Student: The target is mediator of RNA polymerase II transcription subunit 15a isoform X1, from Tarenaya hassleriana.

Target sequence: MVWRPPVLDRARDDDHNWRVRLPPGSRLTIVTRIAETIDRCISFSVPVNELRRIAARFEERVYRNAVDQIDYLRIIATRMVIMETKYLSSADSCAPSKS

Starting binder: MDEIVREIERVFYRFVERALPRIKSPRGRERLRRLAREILREFEEVAAAARGRRSGPSAERKFFRVFFRFFEFKAILRREIARSQQ

Backbone model:
Amino acid sequence: MVWRPPVLDRARDDDHNWRVRLPPGSRLTIVTRIAETIDRCISFSVPVNELRRIAARFEERVYRNAVDQIDYLRIIATRMVIMETKYLSSADSCAPSKS
Amino acid sequence: MDEIVREIERVFYRFVERALPRIKSPRGRERLRRLAREILREFEEVAAAARGRRSGPSAERKFFRVFFRFFEFKAILRREIARSQQ
Repeated sequence: MVWRPPVLDRARDDDHNWRVRLPPGSRLTIVTRIAETIDRCISFSVPVNELRRIAARFEERVYRNAVDQIDYLRIIATRMVIMETKYLSSADSCAPSKS
Repeated sequence: MDEIVREIERVFYRFVERALPRIKSPRGRERLRRLAREILREFEEVAAAARGRRSGPSAERKFFRVFFRFFEFKAILRREIARSQQ
């Protein structure tokens, strides 16, 4: 319904119970996995703390905007699968792209 | 919503098909193929539960499990590919 307005500024919505139900430490684990995926999918070296910051910003944005846990995990899973698929496609051609 | 889920399944199948030939061990390939089918089946179950409305705590638990199994699969796959290139 219209109740999915952008959680622009504050993550204080009508129902944030799914966030409390996340297992302790799971968000950090997910951020770590995102950072590892990014690292494998880029052709240049980036310091680990920068990868973590990039991953953490992406994760936080999804966390704030998701309407429930499935939505949160689905968005993250989709991005990870797409990145990994592209990585495998380029892995045998040794990262020739201009990025 | 259902279109997003189907697209994830399609992308995951393609990922697996691209990855399996890089594994030299027939046993390793069969193990990963079986695991991939299990993960997709669990993913379909969660997608069906979400279709009706917002998911409840039970569906959330299942999806959370499937999500982490996906990462476990990718770690196993990485290890097997590395072994095959040795």

Tutor: Every structure and outcome here is a computational prediction, with no experimental measurement behind it.

Student: Is the binder mutation Phe67→Ile, in helix 3, predicted to improve, impair or maintain binding?

Tutor: The starting binder, our first baseline, has no reliable placement on the target, so Phe67's contacts are unknown. The mutation is expected to impair binding. The variant cannot be placed either, leaving the cause open.

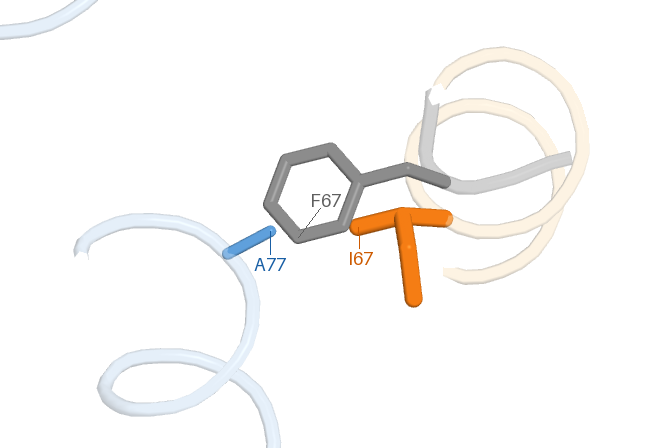
Phe67→Ile near target Ala77, with the old binder laid onto the new pose; the old side chain is gray, the new one orange and target residues blue. Throughout, dashed lines are the polar contacts of just the one model drawn; the discussion ignores those that don't recur across predictions.

Student: Would Phe64→Ile, on the same helix, be preferred over the baseline?

Tutor: No, the baseline is predicted to bind better. An aromatic ring gives way to a smaller, branched side chain, but there are no dependable contacts to interpret.

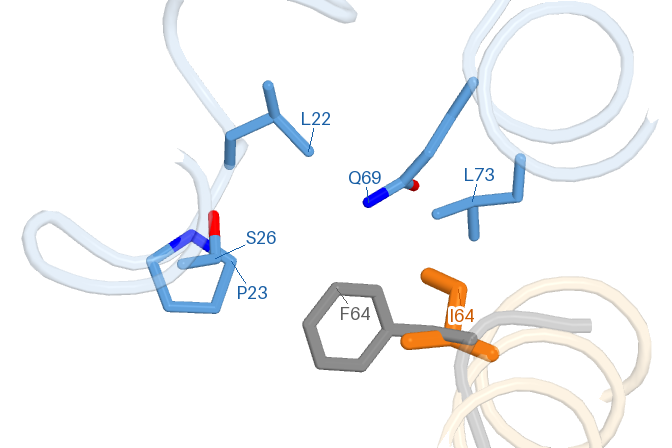
Phe64→Ile with target Leu22, Pro23, Ser26, Gln69 and Leu73.

Student: What is the binding consequence of Val11→Leu + Phe68→Ser, in helices 1 and 3?

Tutor: Reduced binding is predicted. The pose remains uncertain, and either mutation could be responsible.

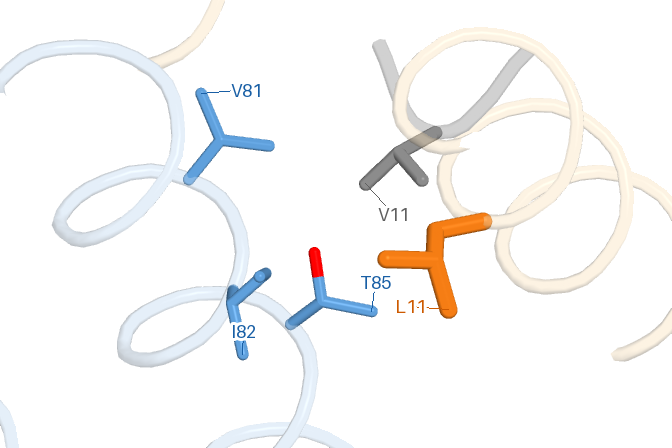
Val11→Leu with target Val81, Ile82 and Thr85.

Student: What is your estimate for Val11→Trp + Phe63→Glu, again in helices 1 and 3?

Tutor: It is predicted to impair binding. One site gains bulk and the other a charge, with no trustworthy pose to show which matters.

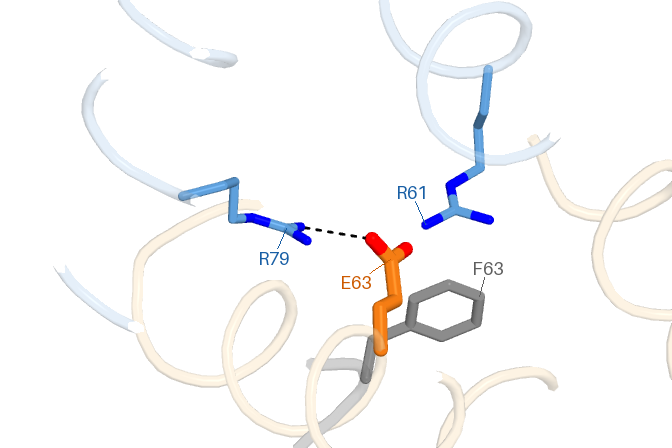
Phe63→Glu with target Arg61 and Arg79, the old binder laid onto the new pose.

Student: Would Phe12→Leu + Phe15→Ala + Phe64→Glu + Arg78→Glu, across those helices, beat the baseline?

Tutor: No, the baseline is expected to bind better. Removing three aromatic rings may cost hydrophobic packing, though the unresolved complex cannot confirm that.

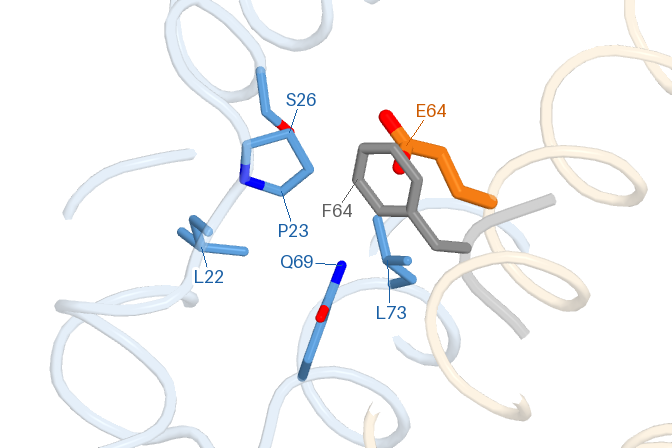
Phe64→Glu with target Leu22, Pro23, Ser26, Gln69 and Leu73.

Student: Summarise the effect of Val46→Leu + Phe71→Tyr, in helices 2 and 3.

Tutor: Predicted binding is reduced. Both changes are conservative, and without a settled pose the loss is unexplained.

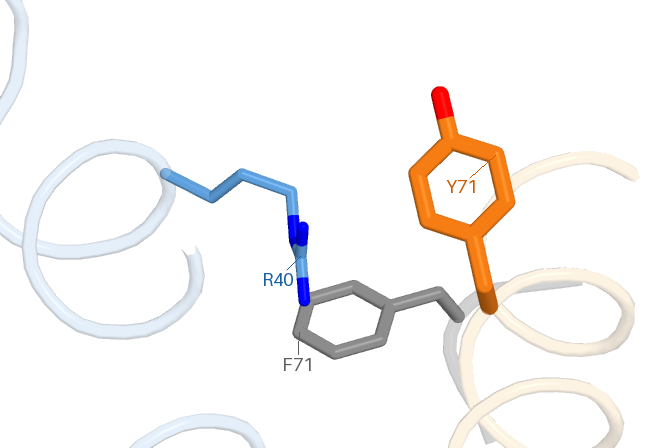
Phe71→Tyr with target Arg40, the old binder laid onto the new pose.

Student: Does Arg18→Ile + Phe67→Ser, in helices 1 and 3, help, hurt or change nothing?

Tutor: It is expected to hurt binding. Again there is no credible interface to explain why, and the starting design remains the baseline.

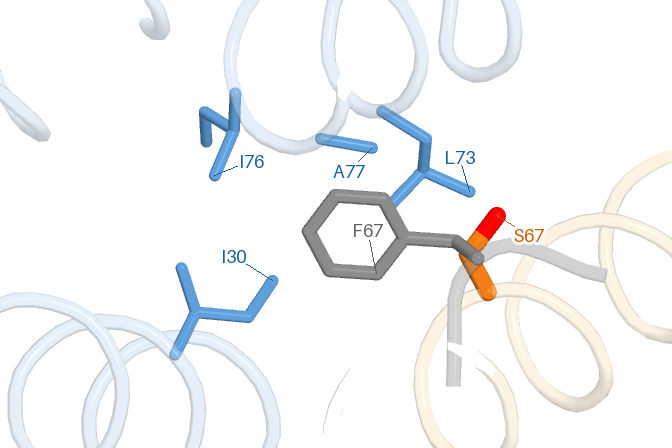
Phe67→Ser with target Ile30, Leu73, Ile76 and Ala77.

Student: Would Arg78→His, in helix 3, be preferred?

Tutor: Yes, it is predicted to bind far better, and becomes the baseline. The binder now has a well-defined pose, with His78 hydrogen-bonding to target Arg40 and Glu84 and resting against Arg40. A compact, mostly neutral ring that can donate and accept hydrogen bonds plausibly suits this oppositely charged pair, whereas arginine could repel target Arg40.

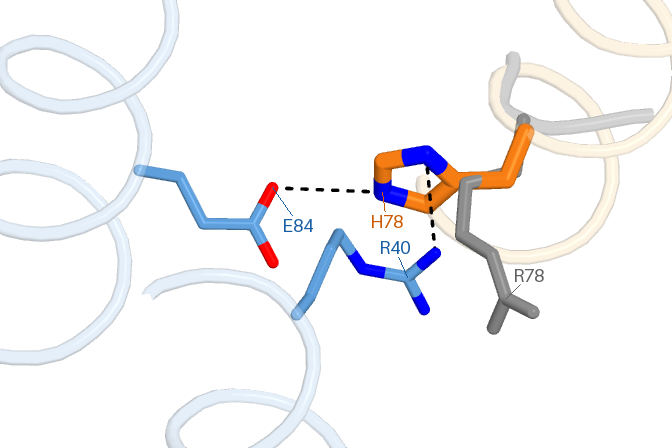
Arg78→His with target Arg40 and Glu84.

Student: What follows from Arg22→Gln, in helix 1?

Tutor: Arg22 lies against target Leu88, hydrogen-bonds to its backbone and forms a salt bridge with target Asp92. The mutation reduces predicted binding. Gln22 only grazes that leucine, probably because it lacks arginine's reach, and it has no charge for the salt bridge.

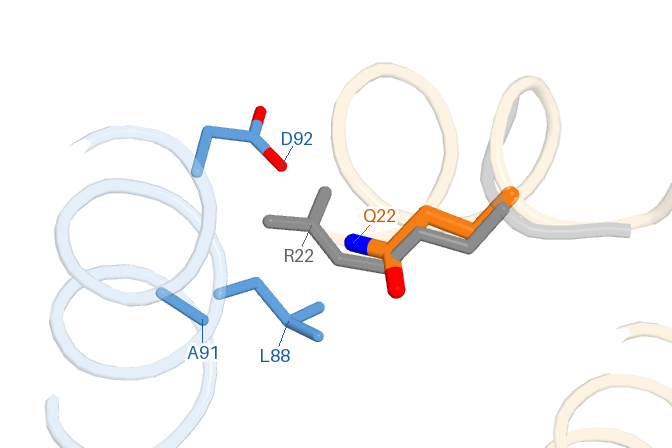
Arg22→Gln with target Leu88, Ala91 and Asp92.

Student: Estimate the effect of Arg14→Gln + Glu60→Trp.

Tutor: Arg14, in helix 1, brushes target Thr85. Glu60, in helix 3, forms a salt bridge with target Arg21 and contacts target Gln69. The pair is predicted to impair binding severely, and the pose becomes unreliable. Trading a salt bridge for a bulky ring is a plausible cause, but neither mutation is tested alone.

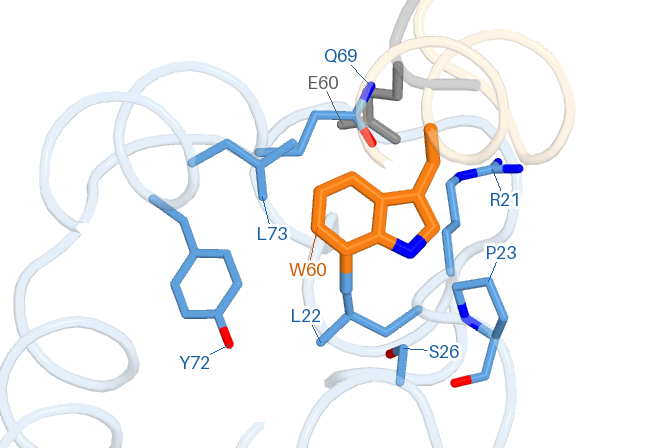
Glu60→Trp with target residues including Arg21, Gln69 and Tyr72.

Student: Would Arg22→Lys + Phe70→Asp engage the target better than the baseline?

Tutor: Arg22 holds target Leu88 and Asp92, while Phe70, in helix 3, sits against target Ala77. No, the baseline is predicted to bind far better. The variant has no dependable placement. Lysine may not reproduce arginine's hydrogen bonding, and aspartate may put a charge against a nonpolar surface; either could contribute.

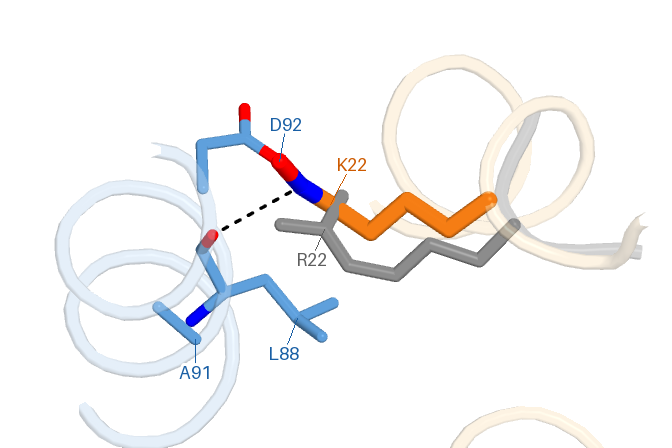
Arg22→Lys with target Leu88, Ala91 and Asp92.

Student: What is the consequence of Arg18→Val + Lys74→Gln?

Tutor: Arg18 hydrogen-bonds to target Ser89. Lys74, in helix 3, hydrogen-bonds to target Thr37 and meets target Glu84 through packing and a salt bridge. Enhanced binding is predicted, so both mutations join the baseline. Val18 nestles against target Thr85 and Leu88, Gln74 hydrogen-bonds to target Thr37 and Glu84, and binder Phe15 now reaches target Thr85. Together these may outweigh the lost salt bridge and a new like-charge approach between binder Glu60 and target Asp15.

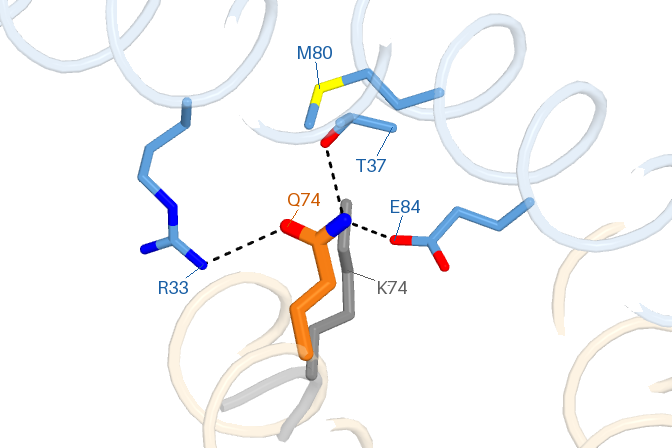
Lys74→Gln with target Arg33, Thr37, Met80 and Glu84.

Student: Is His78→Ala + Ile81→Leu predicted to improve, impair or maintain binding?

Tutor: His78 links target Arg40 and Glu84, and Ile81, further along helix 3, skims target Leu88. The pair is expected to impair binding. Ala78 still touches target Arg40 but loses the hydrogen bonds, Leu81 stays marginal, and binder Phe71 leaves target Met80. The missing hydrogen bonds are the likeliest reason, although this round does not isolate them.

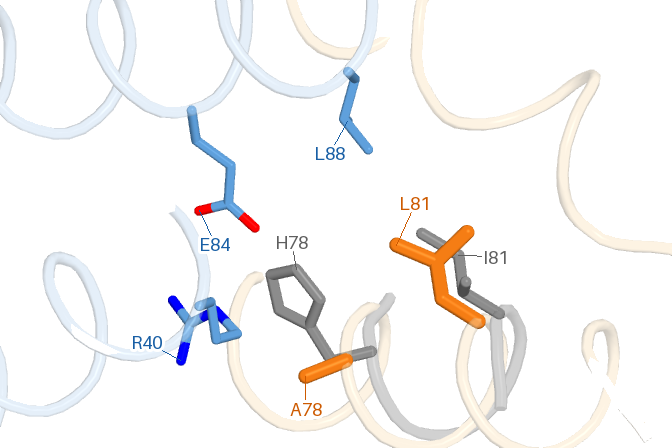
His78→Ala + Ile81→Leu with target Arg40, Glu84 and Leu88.

Student: Would Glu72→Asp be preferred over the baseline?

Tutor: Glu72, in helix 3, has no consistent partner on the target. No, the baseline is expected to bind better. Asp72 gains a salt bridge with target Arg33, and binder Gln74 settles against target Glu84, but binder Ile4 and Glu7 lose their packing with target Ile70 and Thr78, respectively. The new bridge may shift the binder at the expense of those distant contacts.

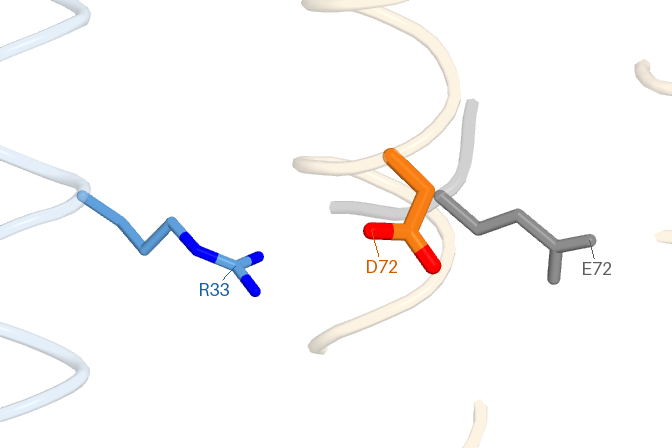
Glu72→Asp with target Arg33.

Student: Summarise what Phe15→Leu + Phe68→Leu does.

Tutor: Phe15 covers target Val81, Glu84, Thr85 and Leu88, while binder Phe68 contacts target Thr29 and Ile30. Predicted binding is essentially unaltered, so the baseline stays. Leu15 keeps its partners except target Leu88, binder Leu68 makes no stable contact, and binder Val11 picks up target Thr78. Neither ring seems essential here, though opposing effects could cancel.

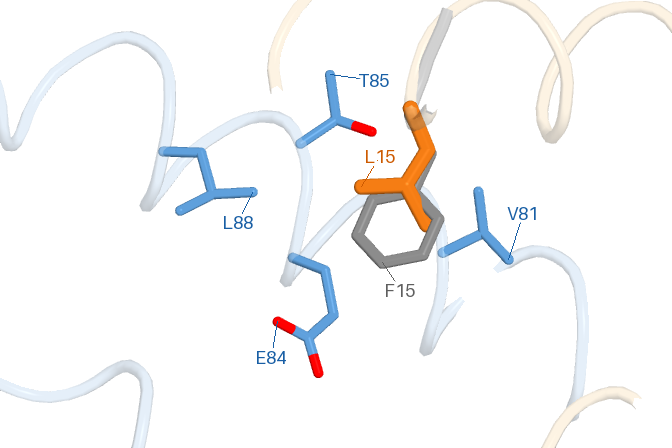
Phe15→Leu with target Val81, Glu84, Thr85 and Leu88.

Student: What is your estimate for Val11→Leu + Phe12→Leu + Phe15→Leu + Phe63→Met?

Tutor: Val11 rests on target Val81, which binder Phe12 only brushes. Phe15 covers the patch just described, and Phe63 contacts target Ile70 and Leu73. The set is predicted to improve binding and is kept. Leu11 moves to target Ile82, binder Leu12 stays marginal, Leu15 again gives up target Leu88, and Met63 adds target Arg74.

Elsewhere, binder Val46 reaches target Ile70, binder Leu77 reaches target Leu88, and binder Glu60 gains a backbone hydrogen bond with target Gln69. Binder Met1 and Ile4 leave target Ile70, and binder Glu7 loses its salt bridge with target Arg74. More flexible hydrophobic side chains may let the helices seat better, but no single mutation can take the credit.

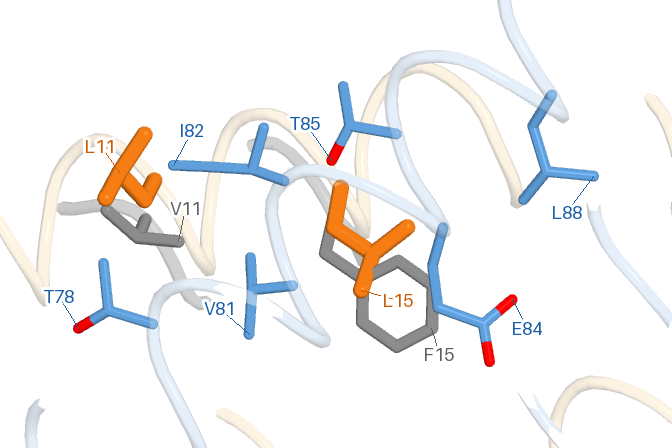
Val11→Leu + Phe15→Leu with target Thr78, Val81, Ile82, Glu84, Thr85 and Leu88.

Student: Which design is best overall?

Tutor: The one from that round, carrying Val11→Leu + Phe12→Leu + Phe15→Leu + Arg18→Val + Phe63→Met + Lys74→Gln + Arg78→His. Its interface is confidently modelled, and it is predicted to bind far better than the start.

Final binder: MDEIVREIERLLYRLVEVALPRIKSPRGRERLRRLAREILREFEEVAAAARGRRSGPSAERKMFRVFFRFFEFQAILHREIARSQQ

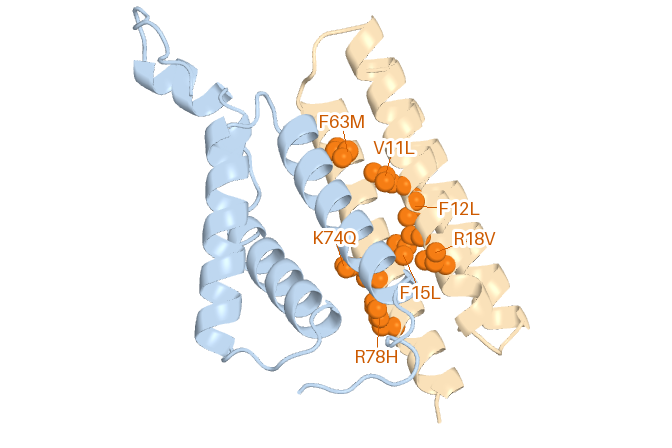
The final complex, with the target pale blue, the binder pale orange and side chains that differ from the start as orange spheres.

Student: What does this target want from a binder?

Tutor: The predictions favor neutral hydrogen-bonding side chains facing target Thr37, Arg40 and Glu84. Histidine at binder position 78 has the clearest support, and glutamine at 74 is favored together with valine at 18.

They also favor broad hydrophobic contact. Binder Leu11, Leu15 and Val18 cover the target stretch from Val81 to Leu88. On helix 3, Met63, Phe64, Phe67 and Phe70 cover a surface that includes target Ile30, Ile70, Leu73, Ala77 and Met80. At the edges, they favor keeping binder Arg22 for the backbone of target Leu88, and binder Glu60 opposite target Arg21.

They disfavor shortening binder Arg22 or Glu72, even when Asp72 gains a salt bridge. On the weaker evidence of combined mutations, they also argue against alanine at binder position 78, a bulky ring at 60 and a negative charge at 70.